Side-chain replacements in a minibinder against an AIG2-like protein

The target is the gamma-glutamylcyclotransferase AIG2-like domain-containing protein from Pseudoalteromonas luteoviolacea.

Target sequence: MNVKEYLYFAYGSNLSSLRLKARLPHVRLVASAVLHGYRLAFDMLSTDGSAKCNIVKATQEDIVYGAVYRLTQFEMDQLDAIEGARYERVELDVTMQNVSAAKVYCYVANTFVSDELPFDWYLNHVLVGAQEQGFPEFYIENIRAQKCTKDANKDKQASELNIYNR

Starting binder sequence: MSAEEEVIELIKELRDAIKEGKGKEEIEPIAEKIIKLMKENEFDHKFLSKLSNYIKDAEEDLQKAFVYVLKKSKFHDYGE

Predicted structure:
């Protein structure tokens, strides 16, 4: 019997291995990767009222940097549940450093906002993950320049920041 | 009994009810108890880590019961 495995392309807060492994402790990094023809956006409307990451079709010169993880069926089912109904799982082609193209799953938003900001703890996860993967400095600086706001829920704010204080 | 141990026992109860073919009137109250406990502990990283570590090595029917709870719970959209 074949055990089905999935390739998943992370581009937002799931770039942080500590954040991702808190939910999926056995997830296995394959490689960093790039998605051509898309740009990173903070326009997904979260149920907590903030903006979160999305990828948006753009010009052929635009790139989203990400990380490819290998998931089991159970891990894929967990991630589908965690990402929820405001994302759709799609299949896209990315370029990994060890292949010219690979077909991967990723999540794209189906619910959008233009007037909301990401929380600073959320942006921090994206920054930590981008630095962890060693993405180009210009890309990290673009993420760092994203305007953000504080989460009024102080317990949530503290909890999200404290995962890096082990 | 810790919160994660209590949740694990409830997930086992949910798994058994599903395997026995019980209807929504018996399954949903169990799922609602699990969701309530998970919500009460949502800011406790040790709770989440311990629960995740237990479930990752659990047998398939227990894992399916856990995914059922996740889908019902609306804990989704942690955000890409």
């Amino acid at each position: 019997m074949n055990v089905k495995e999935y390739l998943y392309f992370a581009y937002g807060s799931n770039l942080s291995s500590l954040r991702l492994k808190a939910r999926l402790p056995h997830v296995r990094l394959v490689a960093s990767a790039v998605l051509h023809g898309y740009r990173l956006a903070f326009d997904m409307l979260s149920t907590d009222g903030s903006a979160k990451c999305n990828i948006v079709k753009a010009t052929q010169e635009d790139i989203v940097y990400g990380a490819v993880y290998r998931l089991t069926q159970f891990e894929m089912d967990q991630l589908d549940a965690i990402e929820g109904a405001r994302y759709e799982r799609v299949e896209l082609d990315v370029t990994m450093q060890n292949v010219s193209a690979a077909k991967v799953y990723c999540y794209v938003a189906n619910t959008f906002v233009s007037d909301e900001l990401p929380f600073d703890w959320y942006l921090n996860h994206v920054l930590v993950g981008a630095q962890e993967q060693g993405f180009p400095e210009f890309y990290i600086e673009n993420i760092r320049a994203q305007k953000c706001t504080k989460d009024a829920n102080k317990d949530k704010q503290a909890s999200e920041l404290n995962i890096y204080n082990r | 009994m810790s919160a994660e141990e209590e949740v694990i026992e409830l997930i086992k109860e949910l798994r058994d009810a599903i395997k026995e073919g019980k209807g929504k009137e018996e399954i949903e109250p169990i799922a609602e108890k699990i969701i309530k406990l998970m919500k009460e502990n949502e800011f406790d990283h040790k709770f989440l880590s311990k629960l995740s570590n237990y479930i990752k090595d659990a047998e398939e029917d227990l894992q399916k019961a856990f995914v059922y709870v996740l889908k019902k719970s609306k804990f989704h959209d942690y955000g890409e």

All structures and binding effects here are computed rather than measured, and they may be mistaken.

Design 1. In the presence of L48Y and E80I, predicted binding appears diminished. In the parent, here the starting binder, Leu48 only grazes the target's Ala22 and Arg23. Glu80, the binder's last residue, lies among target Tyr8, Tyr11, Tyr87 and Tyr107, and its side chain hydrogen-bonds to Tyr8 and the Tyr11 backbone. The variant has no reliable pose. Isoleucine cannot make those side-chain bonds, which makes it the likelier cause, though this pair does not isolate it. Both replacements are dropped.

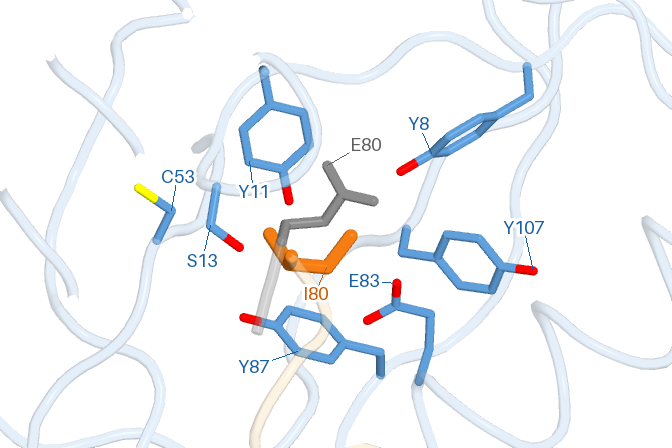
E80I near target Tyr8, Tyr11, Tyr87 and Tyr107, with the old side chain gray, the new one orange and target residues blue. Only one of the repeated predictions is pictured each time, with dashes for its possible hydrogen bonds; the text counts only contacts that most of the models share.

Design 2. If I had to sum up the prediction for D77Q with E80Q in a word, it would be neutral. In the binder's terminal loop, Asp77 hydrogen-bonds to target Ser46 and Thr47 and forms a salt bridge with target Lys52. Gln77 gives up these side-chain bonds but still rests against Thr47. Gln80 stays among the tyrosines, keeps the bond to Tyr8, and hydrogen-bonds to target Glu83, previously a neighbor of like charge. Losses and gains may cancel, or both may be small. The parent stays.

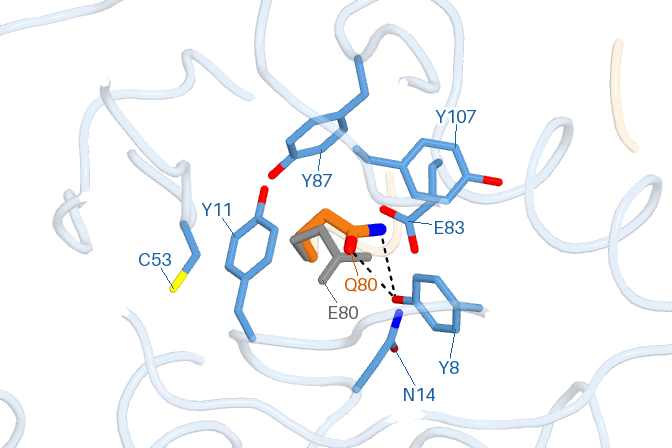
E80Q with target Tyr8, Tyr11, Glu83, Tyr87 and Tyr107.

Design 3. L48Q has no appreciable effect on predicted binding. Leucine, in the binder's third helix, brushes target Ala22 and Arg23, and glutamine brushes only Arg23. Elsewhere, binder Glu42 gains a salt bridge with target Lys156, while binder His76 and Asp77 each lose a packing contact. Position 48 seems too peripheral for this change in polarity to matter, and leucine is retained.

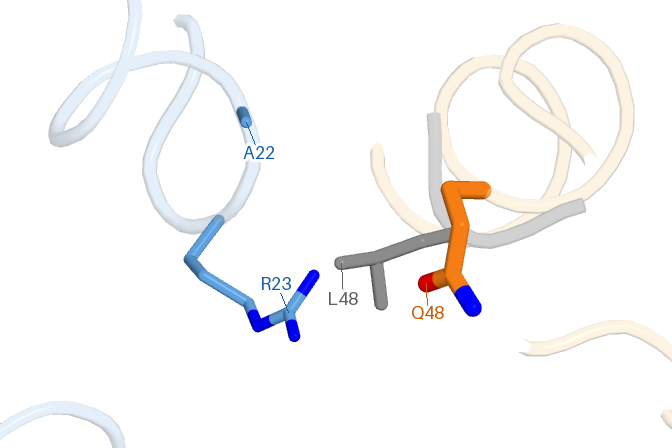
L48Q beside target Ala22 and Arg23.

Design 4. Evaluated L48I with F75L. This binder is predicted to bind about as strongly as the parent. Ile48 sits more firmly against target Arg23 than leucine does, and binder position 75, in the terminal loop, has no lasting target contact with either side chain. These hydrophobic exchanges apparently alter too little of the interface to register. Neither is carried forward.

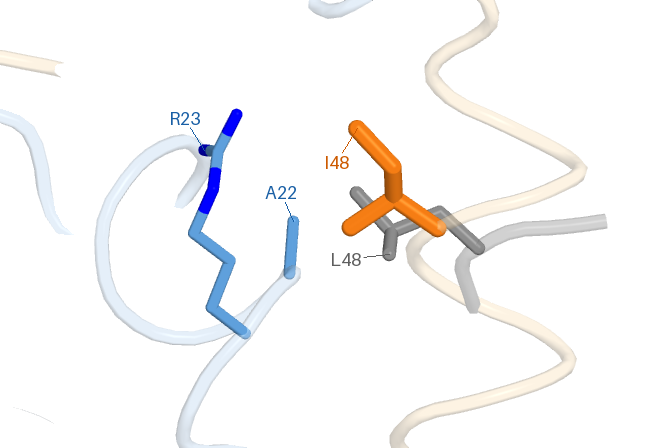
L48I beside target Ala22 and Arg23.

Design 5. Once the E80R variant is considered, binding is expected to decrease relative to the parent. Glutamate's hydrogen bonds in the target's tyrosine pocket give way to a complex with no dependable pose. A positive charge might seem attractive next to target Glu83, but arginine is longer, and its side chain donates hydrogen bonds where glutamate accepts them. Size and bonding pattern probably outweigh that charge pairing. Glu80 stays.

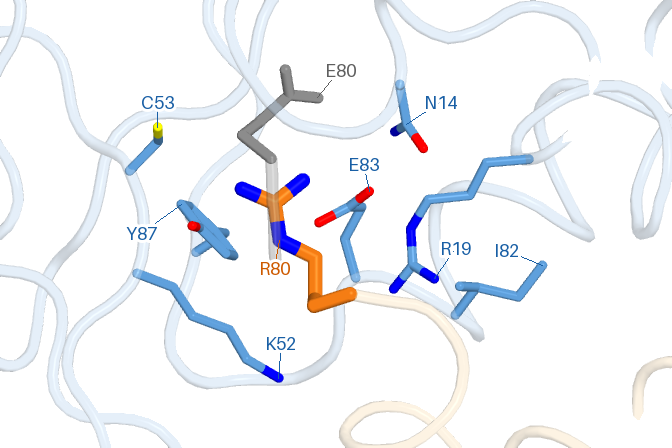
E80R laid onto the parent's pose, with target Asn14, Arg19, Lys52, Glu83 and Tyr87.

Design 6. With L48Y and D77H present, predicted binding appears essentially unaffected. Tyr48 leans on target Arg23, which leucine only grazes. His77 loses aspartate's bonds to target Ser46, Thr47 and Lys52, and makes only glancing contact with Arg23, Lys52 and Ile82. The contacts do not explain why this loss costs so little. Since Tyr48 is tolerated here, E80I becomes a stronger suspect in design 1. The parent is unchanged.

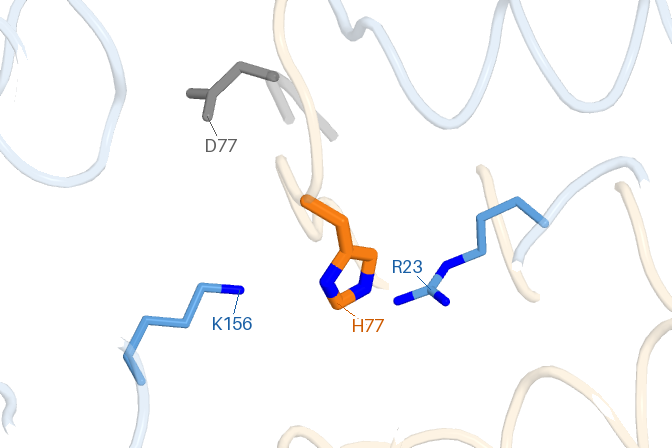
D77H near target Arg23 and Lys156, with the parent binder laid onto the new pose.

Design 7. In a word, the prediction for F66L is worse, and by a large margin. Phe66, in the binder's fourth helix, lies against target Phe74, as do binder Ile55, Gln63 and Val67. With leucine, the binder cannot be placed with confidence. Leucine is hydrophobic but smaller and lacks a flat ring, so this patch seems to need a broad aromatic surface at position 66. Phenylalanine is kept.

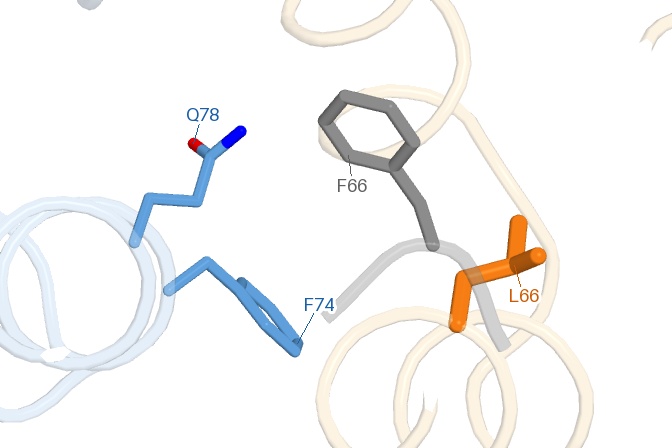
F66L with target Phe74 and Gln78.

Design 8. Y78D greatly improves predicted binding. In the binder's terminal loop, Tyr78 lies against target Arg23 and Ile82 and hydrogen-bonds to Arg23. With aspartate, the pose shifts and residue 78 takes the site that binder Asp77 occupied. It hydrogen-bonds to target Ser46 and Thr47 and to the Thr47 backbone, and forms a salt bridge with target Lys52. Hydroxyls, a backbone amide and a nearby positive charge suit a small carboxylate.

The shift also brings binder Ser52 and Phe66 into contact with target Gln78, and binder Leu70 against target Ile82, while Ser52 leaves target Pro25. Because the polar site already held an aspartate, the gain plausibly comes from a better fit of the loop and helices together. This design becomes the parent.

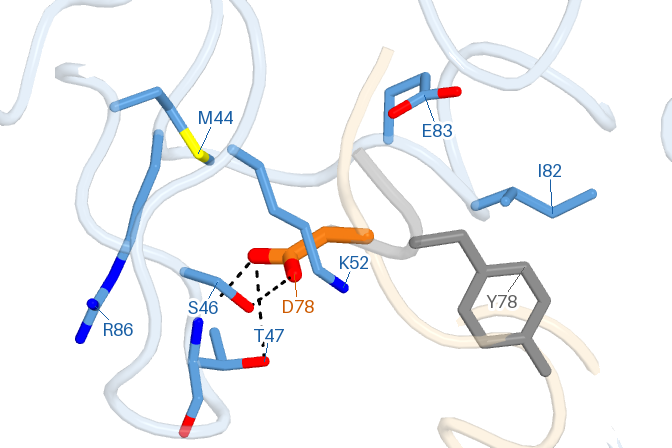
Y78D with target Met44, Ser46, Thr47, Lys52 and Glu83.

Design 9. Evaluated F66D with E80W. This binder is predicted to bind far more weakly than the parent, and it has no trustworthy pose. Asp66 puts a small charged group where a ring covered target Phe74 and Gln78. Trp80 puts a bulky ring system in place of the carboxylate bonded within the tyrosine pocket. Either could be damaging, and their shares cannot be separated. Both are discarded.

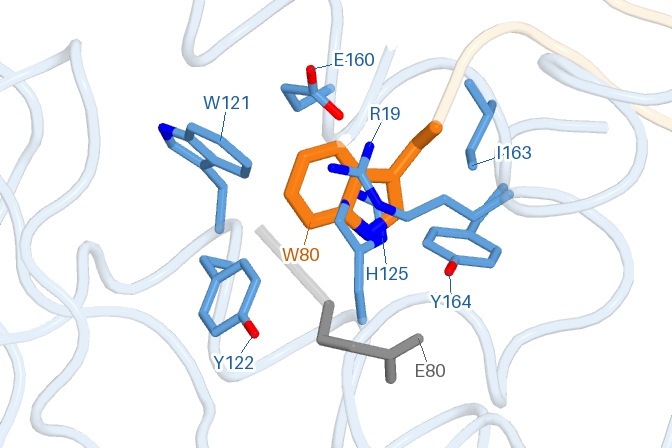
E80W laid onto the parent's pose, with target Arg19, Trp121, Tyr122, His125 and Glu160.

Design 10. For the variant carrying K46E and F66W, binding is expected to fall relative to the parent. Lys46, in the binder's third helix, has no persistent target contact, whereas Glu46 reaches target Arg166. Trp66 only skims target Phe74 and Gln78, where phenylalanine sits closely. Among other rearrangements, binder Ser52 loses its bond to Gln78 and binder Lys56 leaves Phe74. The helices appear less well seated, but either replacement could be responsible. The parent stands.

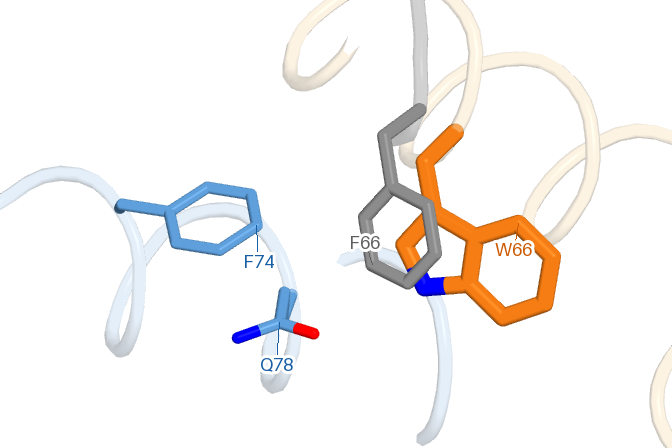
F66W with target Phe74 and Gln78.

Design 11. In the presence of I55A and K56Y, predicted binding appears enhanced. Both lie in the binder's third helix. Ala55 still touches target Phe74, as isoleucine did. Lys56 contacts target His26 and Phe74, and Tyr56 keeps both while extending to Thr72 and Glu75. Farther away, binder Phe43 regains contact with target Asp155, Lys156 and Ser159, while binder Leu70 and His76 leave target Ile82.

A ring plausibly covers this partly aromatic surface better than a flexible lysine, and the smaller alanine may give it room. Neither replacement is tested alone, so the credit belongs to the pair. Both join Y78D in the new parent.

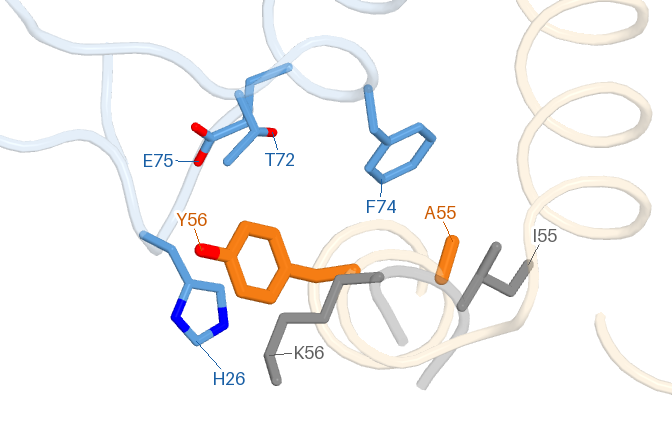
K56Y and I55A with target His26, Thr72, Phe74 and Glu75.

Design 12. My one-word summary of the prediction for L48F with D77I is worse. In the current pose, binder Asp77 forms salt bridges with target Arg23 and Lys156. Isoleucine can form neither, and only grazes target Ser46, Thr47, Asp48 and Ile82. Phe48 trades leucine's contact with Arg23 for a light touch on target Ala22, and binder Phe43 loses its hold around Lys156. Position 77 tolerated polar substitutes in the earlier pose, so its new charge pairing may matter more, although Phe48 could also contribute. Neither replacement is kept.

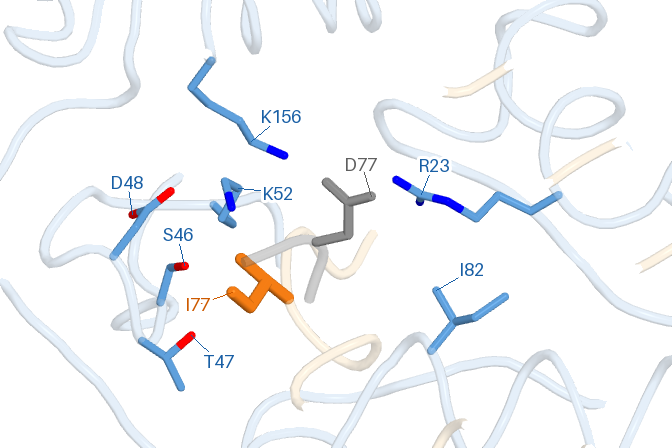
D77I with target Arg23, Ser46, Thr47, Asp48, Ile82 and Lys156.

Design 13. S49A with F66W has no clear effect on predicted binding. Ala49, in the binder's third helix, keeps serine's packing against target Ala22 but not the backbone hydrogen bond. Trp66 now sits against target Phe74 and Gln78 as phenylalanine does, and binder Tyr56 loses contact with target Thr72. A larger aromatic can apparently fit at 66, so design 10 does not show that tryptophan is harmful in itself. The parent is retained.

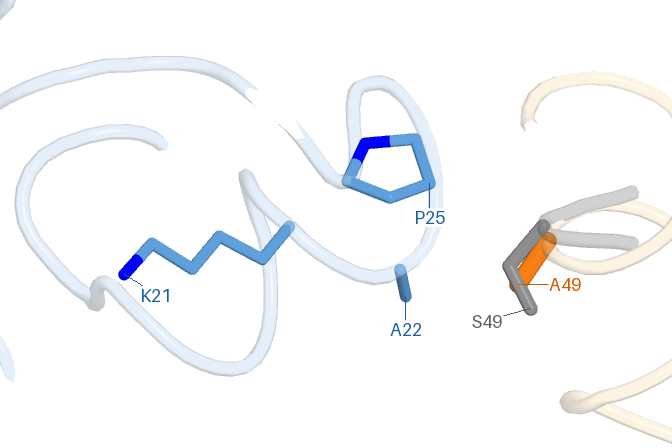
S49A with target Lys21, Ala22 and Pro25.

Design 14. Evaluated E80Y. This binder is predicted to bind more weakly than the parent. Glu80 hydrogen-bonds to target Tyr8 and Asn14 and to the backbone of Tyr11 and Gly12. Tyr80 lies outside that pocket, against target Asn14, Arg19, Ile82 and Glu83, with a hydrogen bond to Arg19. Neighboring binder Gly79 also loses its backbone bonds to target Ser13 and Glu83. Although lined with aromatics, the pocket seems to suit a slim polar side chain better than another ring. Glu80 stays.

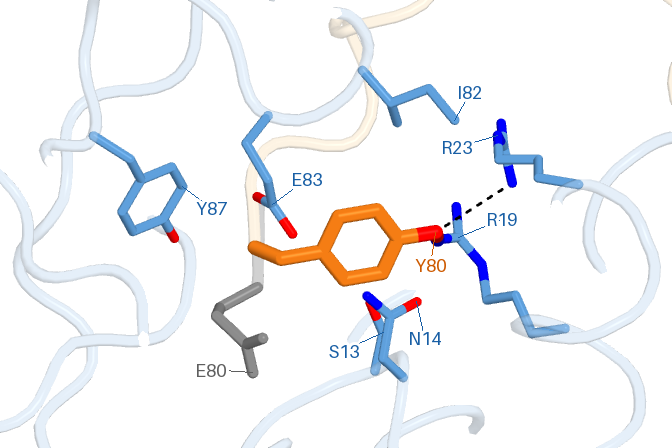
E80Y with target Asn14, Arg19, Ile82, Glu83 and Tyr87.

Design 15. Once E80Q is considered alone, binding is expected to stay about level with the parent. Gln80 keeps glutamate's place among the four target tyrosines and its bond to Tyr8. It loses the bonds to Asn14 and the Tyr11 and Gly12 backbone, but gains a side-chain bond to target Glu83. Shape and hydrogen bonding therefore seem more important here than negative charge. The parent is kept.

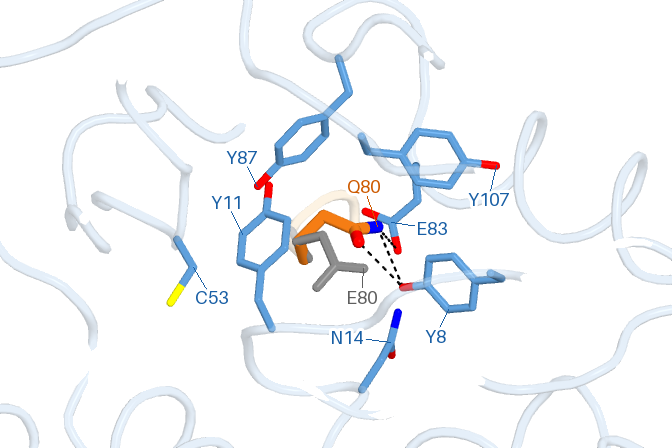
E80Q among target Tyr8, Tyr11, Asn14, Glu83, Tyr87 and Tyr107.

The best design overall is design 11, which carries I55A, K56Y and Y78D. It is predicted to bind far better than the starting binder, with a confidently modelled interface.

Final binder sequence: MSAEEEVIELIKELRDAIKEGKGKEEIEPIAEKIIKLMKENEFDHKFLSKLSNYAYDAEEDLQKAFVYVLKKSKFHDDGE

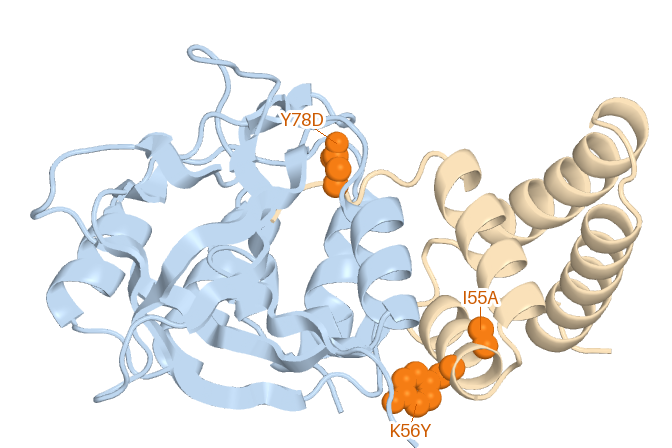
The whole final complex, with the target pale blue, the binder pale orange and the side chains that differ from the start as orange spheres.

Against this target, the predictions favor a binder whose helices cover target Phe74 and whose terminal loop supplies polar anchors. On the helices, they favor an aromatic at binder position 66, with phenylalanine sufficient and tryptophan tolerated in one setting, together with the Ala55 and Tyr56 pair. In the loop, they favor aspartate at 78 for target Ser46, Thr47 and Lys52, and glutamate or glutamine at 80 for the tyrosine pocket. Less certainly, they favor keeping Asp77 between target Arg23 and Lys156. Binder positions 48, 49 and 75 offer no predicted gain with the replacements tried. The changes to avoid are a smaller, nonaromatic residue at 66, a bulky, positive or purely hydrophobic residue at 80, and probably a hydrophobic residue at 77.